Nanobody mutations against a Microbacterium NTF2 family protein

An arginine marks the binding site on this target, a nuclear transport factor 2 family protein from Microbacterium. It shares a loop with a tyrosine and two isoleucines, and offers both a positive charge and a long side chain to pack against.

Target sequence: MDELTWQDLQEIQELKAQYFYWMDNKKWEALRRVFTDDARFEGFPFEMTGPDDWVDGLRSFFTGVVSQHRGTNPRFRQVADRKVRGIWSMTDHLTWEPDAKVYRGIEIPGMYGLYGYGYYEEEYVRTEAGWRIEFMRLTRVRIDPLVDLKVPTPAYDTPAPTLDWV

Starting nanobody (VHH): QVQLQESGGGLVQPGGSLRLSCAASGRISSYDVMSWFRQAPGKEREFVAVAVWDIGYTFYADSVQGRFTVSRDDAKNTVYLQMNSLKPEDTAVYYCAIERLTSPKDVYDYWGQGTQVTVSS

The predicted pose of the binder on its target:
Amino acid sequence: MDELTWQDLQEIQELKAQYFYWMDNKKWEALRRVFTDDARFEGFPFEMTGPDDWVDGLRSFFTGVVSQHRGTNPRFRQVADRKVRGIWSMTDHLTWEPDAKVYRGIEIPGMYGLYGYGYYEEEYVRTEAGWRIEFMRLTRVRIDPLVDLKVPTPAYDTPAPTLDWV
Amino acid sequence: QVQLQESGGGLVQPGGSLRLSCAASGRISSYDVMSWFRQAPGKEREFVAVAVWDIGYTFYADSVQGRFTVSRDDAKNTVYLQMNSLKPEDTAVYYCAIERLTSPKDVYDYWGQGTQVTVSS
Repeated sequence: MDELTWQDLQEIQELKAQYFYWMDNKKWEALRRVFTDDARFEGFPFEMTGPDDWVDGLRSFFTGVVSQHRGTNPRFRQVADRKVRGIWSMTDHLTWEPDAKVYRGIEIPGMYGLYGYGYYEEEYVRTEAGWRIEFMRLTRVRIDPLVDLKVPTPAYDTPAPTLDWV
Repeated sequence: QVQLQESGGGLVQPGGSLRLSCAASGRISSYDVMSWFRQAPGKEREFVAVAVWDIGYTFYADSVQGRFTVSRDDAKNTVYLQMNSLKPEDTAVYYCAIERLTSPKDVYDYWGQGTQVTVSS
């Protein structure tokens, strides 16, 4: 069994950073490529048969949603040849227009967003095309619904992210 | 598939209380969005209350805020609408509904048959 290298860990962290960036910027085709074809998912409120269903579910859920997802403090363990487990502390901040259908695709009156806290528990596999996510479990420690009047984002022109900067 | 049946309606005087029940034939998941609606004669169905159990969120229409409360009893697979300080304008057929995400893209609505509430002096 080949030993896990520093380069491997760097590549896995880059992969997870891409996961967050593509999801928050609604680049669903790019997000799909983060996963193996046989990737498995747990901790989501719907049944699915694989990564295509999962990405389609996110596309539907994030229609009309502004999201910022963060993963921090990753820990890794090699568990087999070319296979690594990782755990990330996770937070997310989602907002939408009042009365929009945004929480899990279901209308929820009076709620305009949420803060989520939890963990990603994942398995990564090294393929010929590089590291990919083969298993992803989202666990929720806490969800804080946003129900009070929020101060609007200031109305001024800010640059859009340059999605191909790196 | 879920079938819903409301009960507990009836005739009550203004200021009185009723507790409606919504019994489910299938398991109610904590991920389900549960709502109560009502429809007065000749009027469109209107929202009364919503609950999302897995995040502890409830929301009530302005007309019932502070008077109505949603709760559940998992052992009985039943949700409740406690209605206090009832007014004549609360007279309607009350429906429970569950919205369930059954696949990444599909939401199903399950509705009960309704129970009549009449508030008259």

All structures here are models, and the effects on binding are computed estimates that no experiment has tested. Residues are numbered sequentially along each chain, without an antibody scheme.

At the start, the binder's three CDRs all meet the target loop around Arg104. CDR1 and CDR3 also touch a second target loop at Pro45 and Phe46, and CDR3 reaches the helix carrying Asp53 and Asp56. Each mutant is made from, and compared with, the best sequence so far, called the working design.

1. The binder bearing Tyr57→Arg is predicted to underperform the working design. In CDR2, Tyr57 lies against target Ile108, Met111, Pro145 and Val147 and hydrogen-bonds to the backbone of Pro109 and Met111. The mutant cannot be placed reliably, but a charged side chain plausibly suits this nonpolar patch poorly. Tyr57 stays.

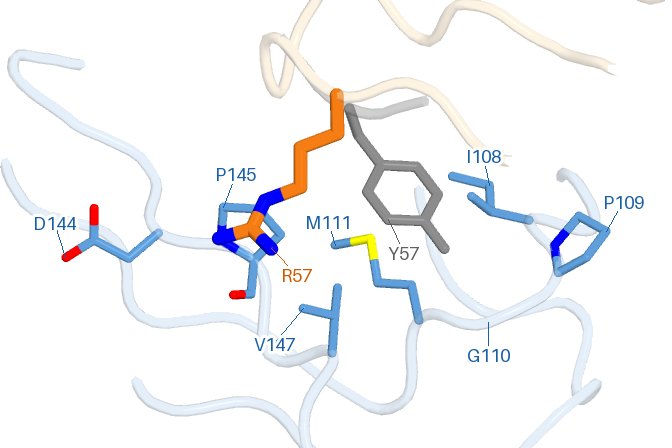
Tyr57→Arg overlaid on the earlier pose near target Ile108, Met111 and Pro145, with the old side chain gray, the new one orange and target residues blue. Throughout, dashed lines are the polar contacts of just the one model drawn; the text counts only contacts that most of the models share.

2. The Asp54→Lys/Leu101→Asn variant's predicted binding falls short of the working design's. Asp54 in CDR2 hydrogen-bonds to target Tyr103 and forms a salt bridge with Arg104, while Leu101 in CDR3 rests on target Phe46 and Arg104. The mutant's pose is uncertain. Lysine facing arginine could be repulsive, though its effect cannot be separated from the leucine's loss. Neither mutation is kept.

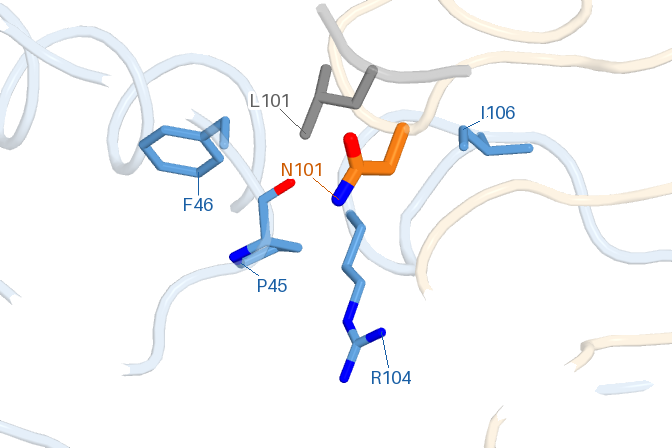
Leu101→Asn overlaid on the earlier pose near target Phe46 and Arg104.

3. Variant Leu101→Gln/Pro104→Ala gives a predicted gain in affinity. Gln101 keeps the leucine's contacts with target Phe46 and Arg104. Further along CDR3, Ala104 retains target Phe46 and Asp53 but lets go of Gly57, and binder Val107 picks up target Gly105. Removing the proline may let CDR3 settle differently, although neither mutation is isolated. Both enter the working design.

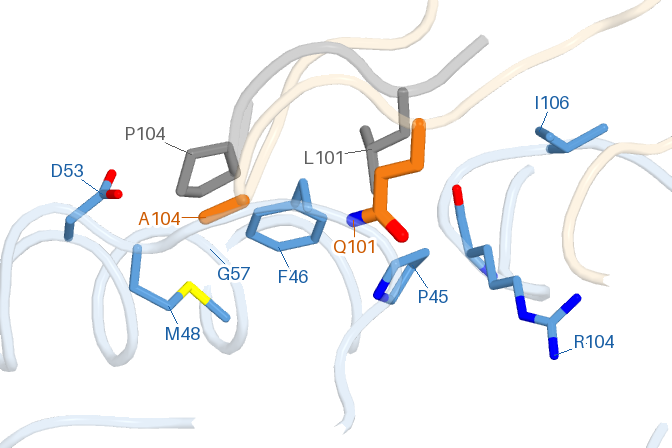
Leu101→Gln/Pro104→Ala with target Phe46, Asp53, Gly57 and Arg104.

4. When Val52→Ile/Ser103→Glu goes into the binder, predicted affinity falls sharply. Val52 in CDR2 sits against target Tyr103 and Ile108, and Ser103 in CDR3 only grazes target Phe46. No dependable complex emerges. The extra carbon may crowd the target loop, or the new charge may sit badly beside an aromatic ring. The pair is discarded.

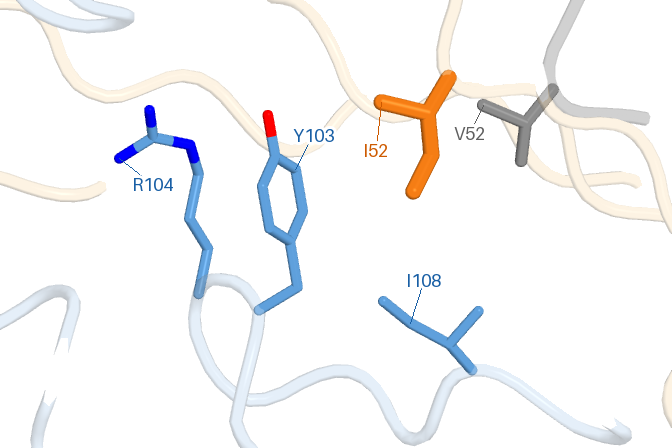
Val52→Ile with target Tyr103, Arg104 and Ile108.

5. For Gln101→Arg, the predicted outcome is essentially unchanged affinity. The arginine still meets target Phe46 and Arg104 and adds a hydrogen bond to the latter's backbone. Binder Tyr57 gains target Gly110, and binder Ala104 forms a backbone hydrogen bond with target Glu47. These additions bring no evident benefit, perhaps because either long side chain supplies the useful packing. Gln101 stays.

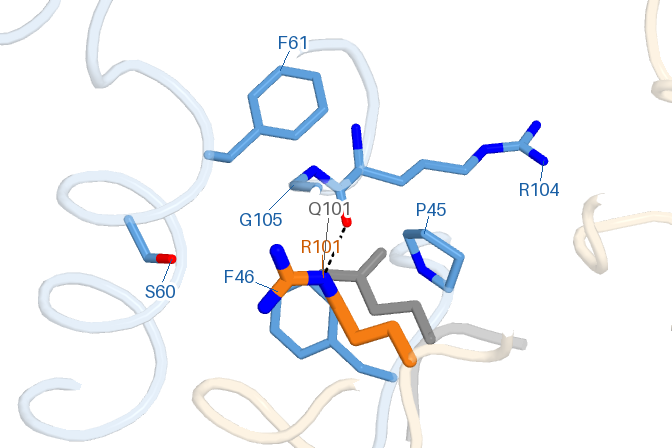
Gln101→Arg with target Pro45, Phe46 and Arg104.

6. The binder bearing Val33→Leu/Glu99→Val is predicted to do far worse than the working design. Val33 in CDR1 contacts target Ile106 and Ile108, and Glu99 in CDR3 also leans on Ile106. With no trustworthy pose the cause is open, but a longer side chain at 33 and new branching at 99 could disturb the same patch. Both are dropped.

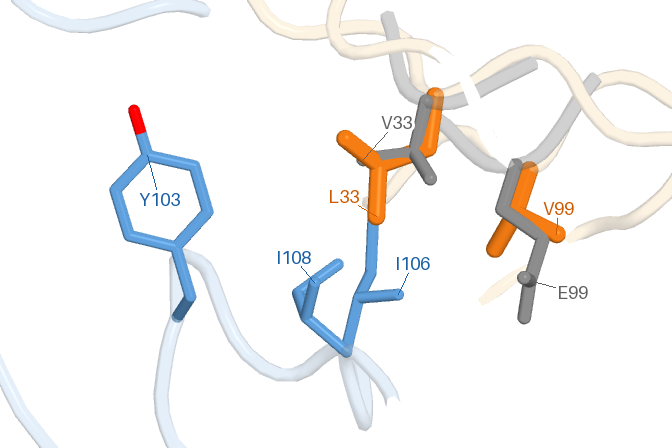
Val33→Leu/Glu99→Val overlaid on the earlier pose near target Tyr103, Ile106 and Ile108.

7. The Glu99→Gln/Ala104→Pro variant's modelled binding trails the working design's by a wide margin. One mutation removes a charge beside target Ile106, and the other restores the proline facing target Phe46 and Asp53. The binder's placement becomes unreliable. Renewed stiffness in CDR3 would agree with mutant 3, though the glutamine may contribute. The working design stands.

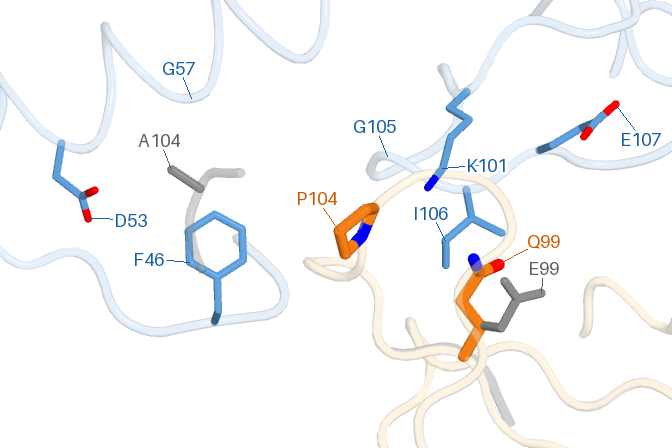
Glu99→Gln/Ala104→Pro overlaid on the earlier pose near target Phe46, Asp53 and Ile106.

8. Variant Val33→Pro gives a large predicted gain in affinity. Position 33 keeps target Ile106 and trades Ile108 for Arg104 as the binder shifts. Nearby, binder Tyr31 gains target Gly43 and Phe44, including a hydrogen bond to the Gly43 backbone. In exchange, binder Phe47 leaves target Pro109, binder Val52 leaves target Ile108, and binder Tyr57 loses its hydrogen bond to target Pro109. The compact, rigid ring probably shapes CDR1 for this new seating. Pro33 is carried forward.

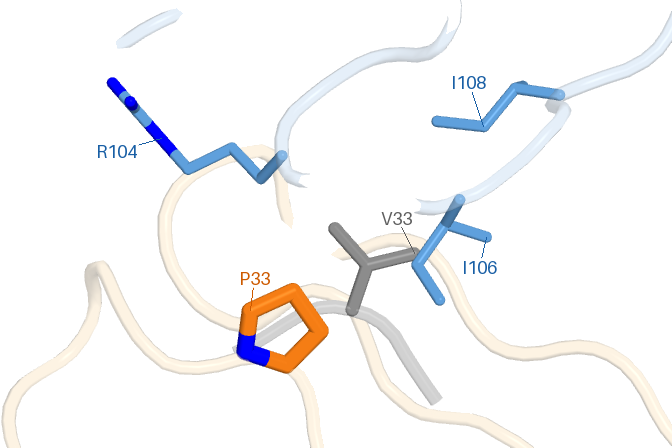
Val33→Pro with target Arg104, Ile106 and Ile108.

9. With Tyr57→Ile in the binder, predicted affinity holds. In the shifted pose Tyr57 rests only on target Ile108, and isoleucine touches target Pro145 instead. One nonpolar contact appears to replace another, suggesting that the ring and hydroxyl now matter little. The working design keeps Tyr57.

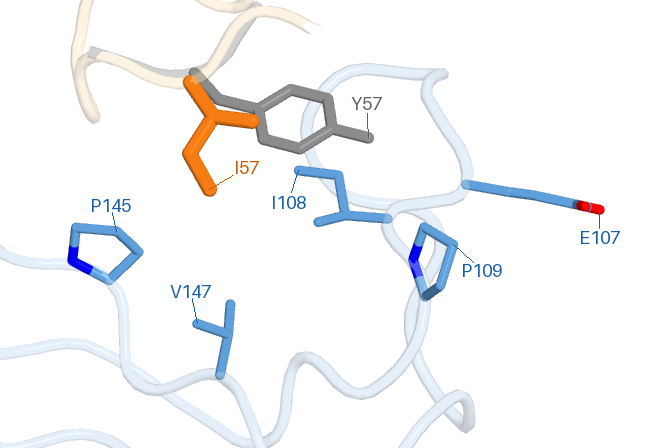
Tyr57→Ile with target Ile108, Pro109 and Pro145.

10. For Ile55→Thr/Ala104→Leu, the predicted outcome is a large loss of affinity. Ile55 in CDR2 nestles among target Tyr103, Met111, Ile143 and Pro145, while binder Ala104 now lies against target Asp56. Modelling yields no convincing arrangement. Threonine may be too small and polar for the hydrophobic cluster, or leucine too bulky beside the helix. Neither is adopted.

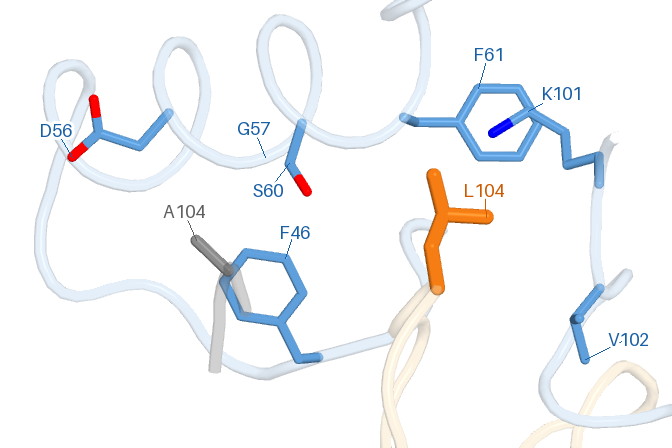
Ala104→Leu overlaid on the earlier pose near target Phe46, Asp56 and Ser60.

11. The binder bearing Tyr31→Ile/Val50→Thr is predicted to fall far behind the working design. Ile31 keeps target Pro45 and Arg104 but loses Gly43, Phe44 and the backbone hydrogen bond. In CDR2, Thr50 touches target Ile106 as valine does. Binder Ile55 also loses target Met111, and binder Ala104 loses target Asp56. The contacts point to the missing tyrosine, though polarity at 50 could cost something too. Both are rejected.

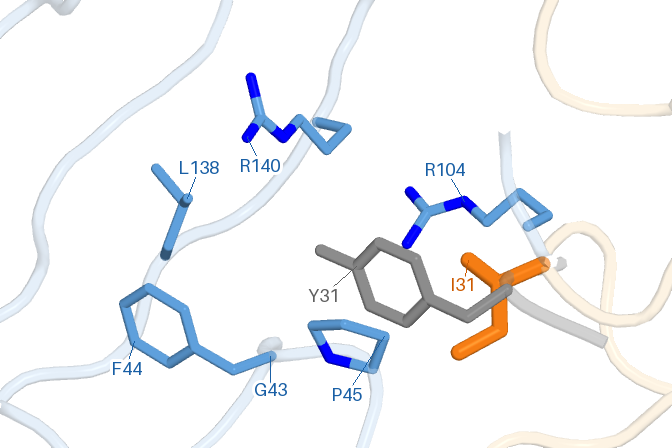
Tyr31→Ile with target Gly43, Phe44, Pro45 and Arg104.

12. The Glu99→Asn/Val107→Ile variant's predicted binding surpasses the working design's. At binder position 99, both side chains merely skim target Arg104, Gly105 and Ile106. Val107, also in CDR3, has no consistent contact, whereas the longer isoleucine reaches target Arg104. That packing is a plausible source of the gain, but the pair is not separated. Both join the working design.

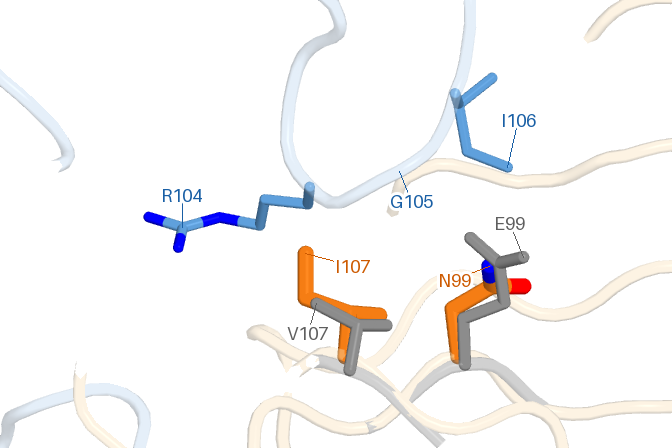
Glu99→Asn/Val107→Ile with target Arg104, Gly105 and Ile106.

13. Variant Pro33→Ile/Asn99→Arg gives a large predicted loss of affinity. It removes the ring lying on target Arg104 and Ile106 and puts a long cation where Asn99 brushes the same loop. No reliable pose is found, so this mutant alone cannot distinguish a reshaped CDR1 from an effect of the arginine. It is set aside.

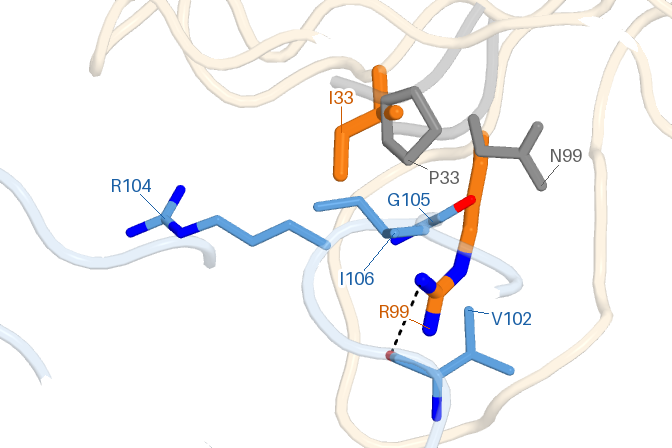
Pro33→Ile/Asn99→Arg with target Arg104, Gly105 and Ile106.

14. When Asn99→Arg goes in alone, predicted affinity stays about level. Arg99 contacts target Gly105 and hydrogen-bonds to its backbone, while binder Ile107 loses target Arg104, so the changes may cancel. This tolerance points to position 33 as the likelier trouble in mutant 13. Asn99 is retained.

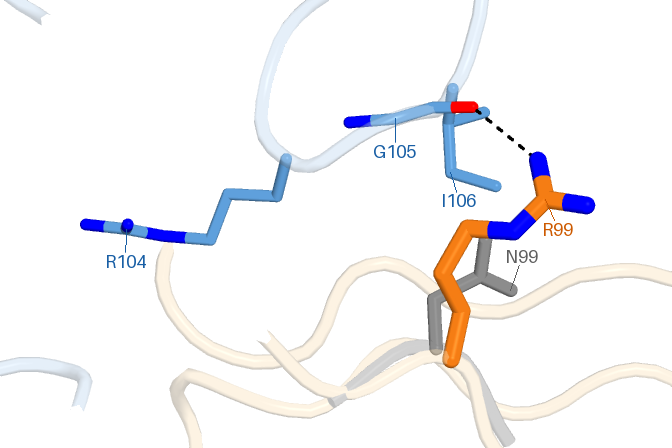
Asn99→Arg with target Arg104, Gly105 and Ile106.

15. For Val50→Thr/Ala104→Asn, the prediction is a steep drop in affinity. Thr50 still meets target Ile106, but Asn104 gives up target Asp56 without finding a stable partner, and binder Gln101 comes off target Phe46. The larger residue may unseat CDR3. Threonine also appears in mutant 11, so a hydroxyl against the target's isoleucine remains a suspect. Neither mutation is kept.

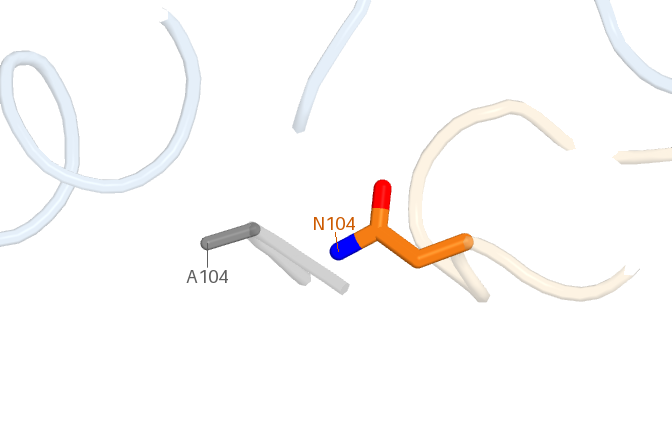
Ala104→Asn, with the old binder overlaid on the new pose and no target residue close enough to draw.

16. The binder bearing Pro33→Leu/Tyr57→Val is predicted to underperform the working design badly. Leu33 keeps target Arg104 and Ile106, while Val57 loses target Ile108 and scarcely reaches Ile143. The binder moves, bringing its framework Phe47 onto target Ile108 and Pro109. Binder Tyr31 gains a backbone hydrogen bond to target Arg104 but loses its packing there and its whole hold on Gly43. This resembles a partial reversal of mutant 8, implicating leucine without clearing valine. Both are dropped.

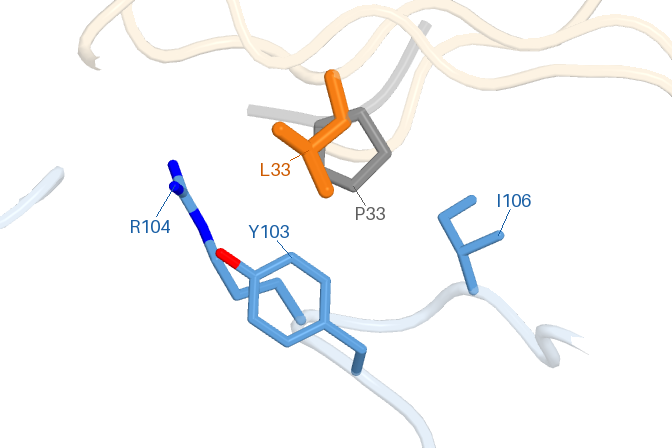
Pro33→Leu with target Tyr103, Arg104 and Ile106.

17. The Tyr31→Phe/Ala104→Ile variant's computed binding is weaker than the working design's. Phe31, lacking the hydroxyl, loses the hydrogen bond to target Gly43 and keeps only Arg104. Binder Ile104 exchanges target Asp56 for Phe46 and Gly57. The hydroxyl may anchor the ring on the Gly43 loop, although added bulk at binder position 104 could share the cost. The working design is unchanged.

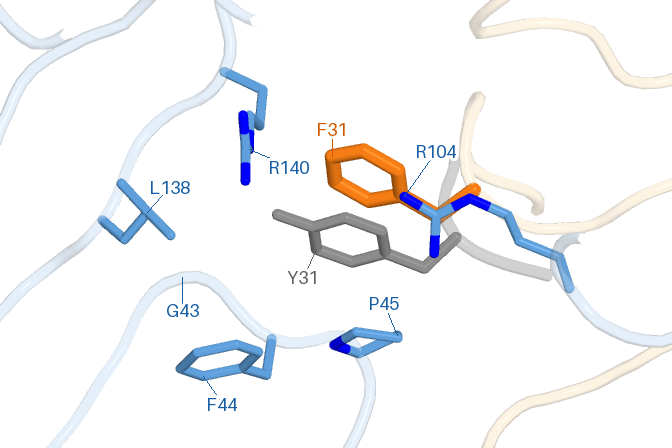
Tyr31→Phe with target Gly43, Phe44, Pro45 and Arg104.

18. Variant Pro33→Ile gives a large predicted loss of affinity. Isoleucine keeps target Arg104 and Ile106 and adds Ile108, while binder Phe47 and Val52 regain target Pro109 and Ile108, respectively. However, binder Tyr31 loses its packing and hydrogen bond at target Gly43, and binder Val50 leaves target Ile106. Proline's value thus seems to lie in how it positions its neighbors, which broader packing does not replace. Pro33 stays.

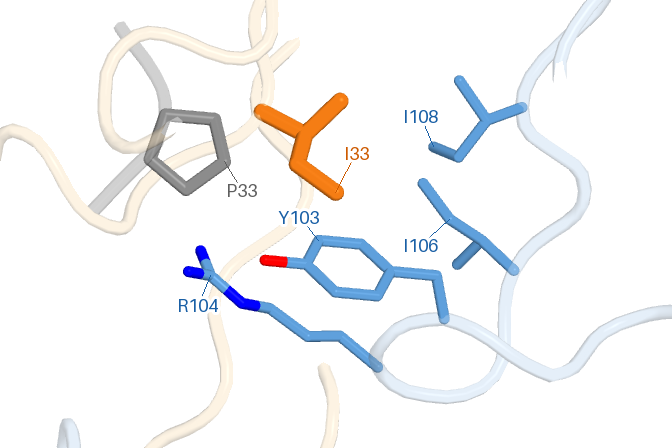
Pro33→Ile with target Arg104, Ile106 and Ile108.

The best design overall is mutant 12, which carries Val33→Pro/Glu99→Asn/Leu101→Gln/Pro104→Ala/Val107→Ile. It is predicted to bind far better than the starting nanobody, and its interface is modelled with confidence.

Final sequence: QVQLQESGGGLVQPGGSLRLSCAASGRISSYDPMSWFRQAPGKEREFVAVAVWDIGYTFYADSVQGRFTVSRDDAKNTVYLQMNSLKPEDTAVYYCAINRQTSAKDIYDYWGQGTQVTVSS

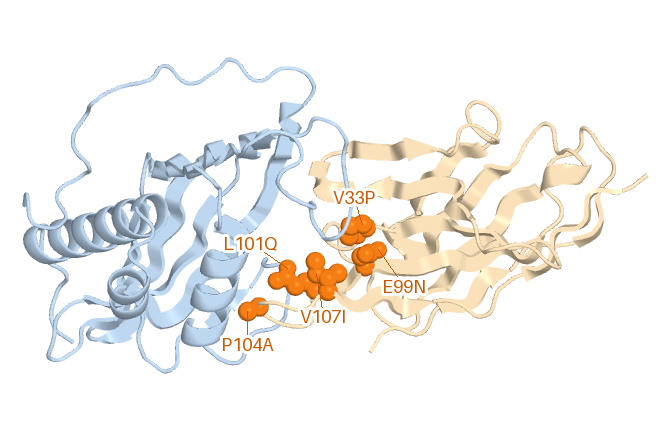
The whole final complex, with the target pale blue, the binder pale orange and side chains that differ from the start as orange spheres.

The predictions favor a binder that surrounds target Arg104 while holding the loop from Gly43 to Phe46. The clearest preference is proline at binder position 33, where valine and isoleucine are each much poorer. It accompanies a pose in which binder Tyr31 hydrogen-bonds to target Gly43, and mutants lacking that tyrosine fare worse.

In CDR2, the favored design pairs Asp54 with target Arg104 and Tyr103, and sets nonpolar Val50, Val52 and Ile55 against the target surface formed by Tyr103, Ile106, Met111, Ile143 and Pro145. In CDR3, it has a long side chain at 101 over target Phe46, a small alanine at 104 beside the helix, and isoleucine at 107 against target Arg104. These preferences, like that for Tyr31, rest largely on paired mutations and are less certain.

The models accept asparagine or arginine at binder position 99, glutamine or arginine at 101 in the earlier pose, and tyrosine or isoleucine at 57 in the later one. They argue against arginine at 57 in the starting pose and, more tentatively, against a positive charge at 54, polar residues at 50 and 55, and anything larger than alanine at 104. Extra contacts alone do not ensure better predicted binding, particularly when they come at the expense of CDR1's hold on target Gly43.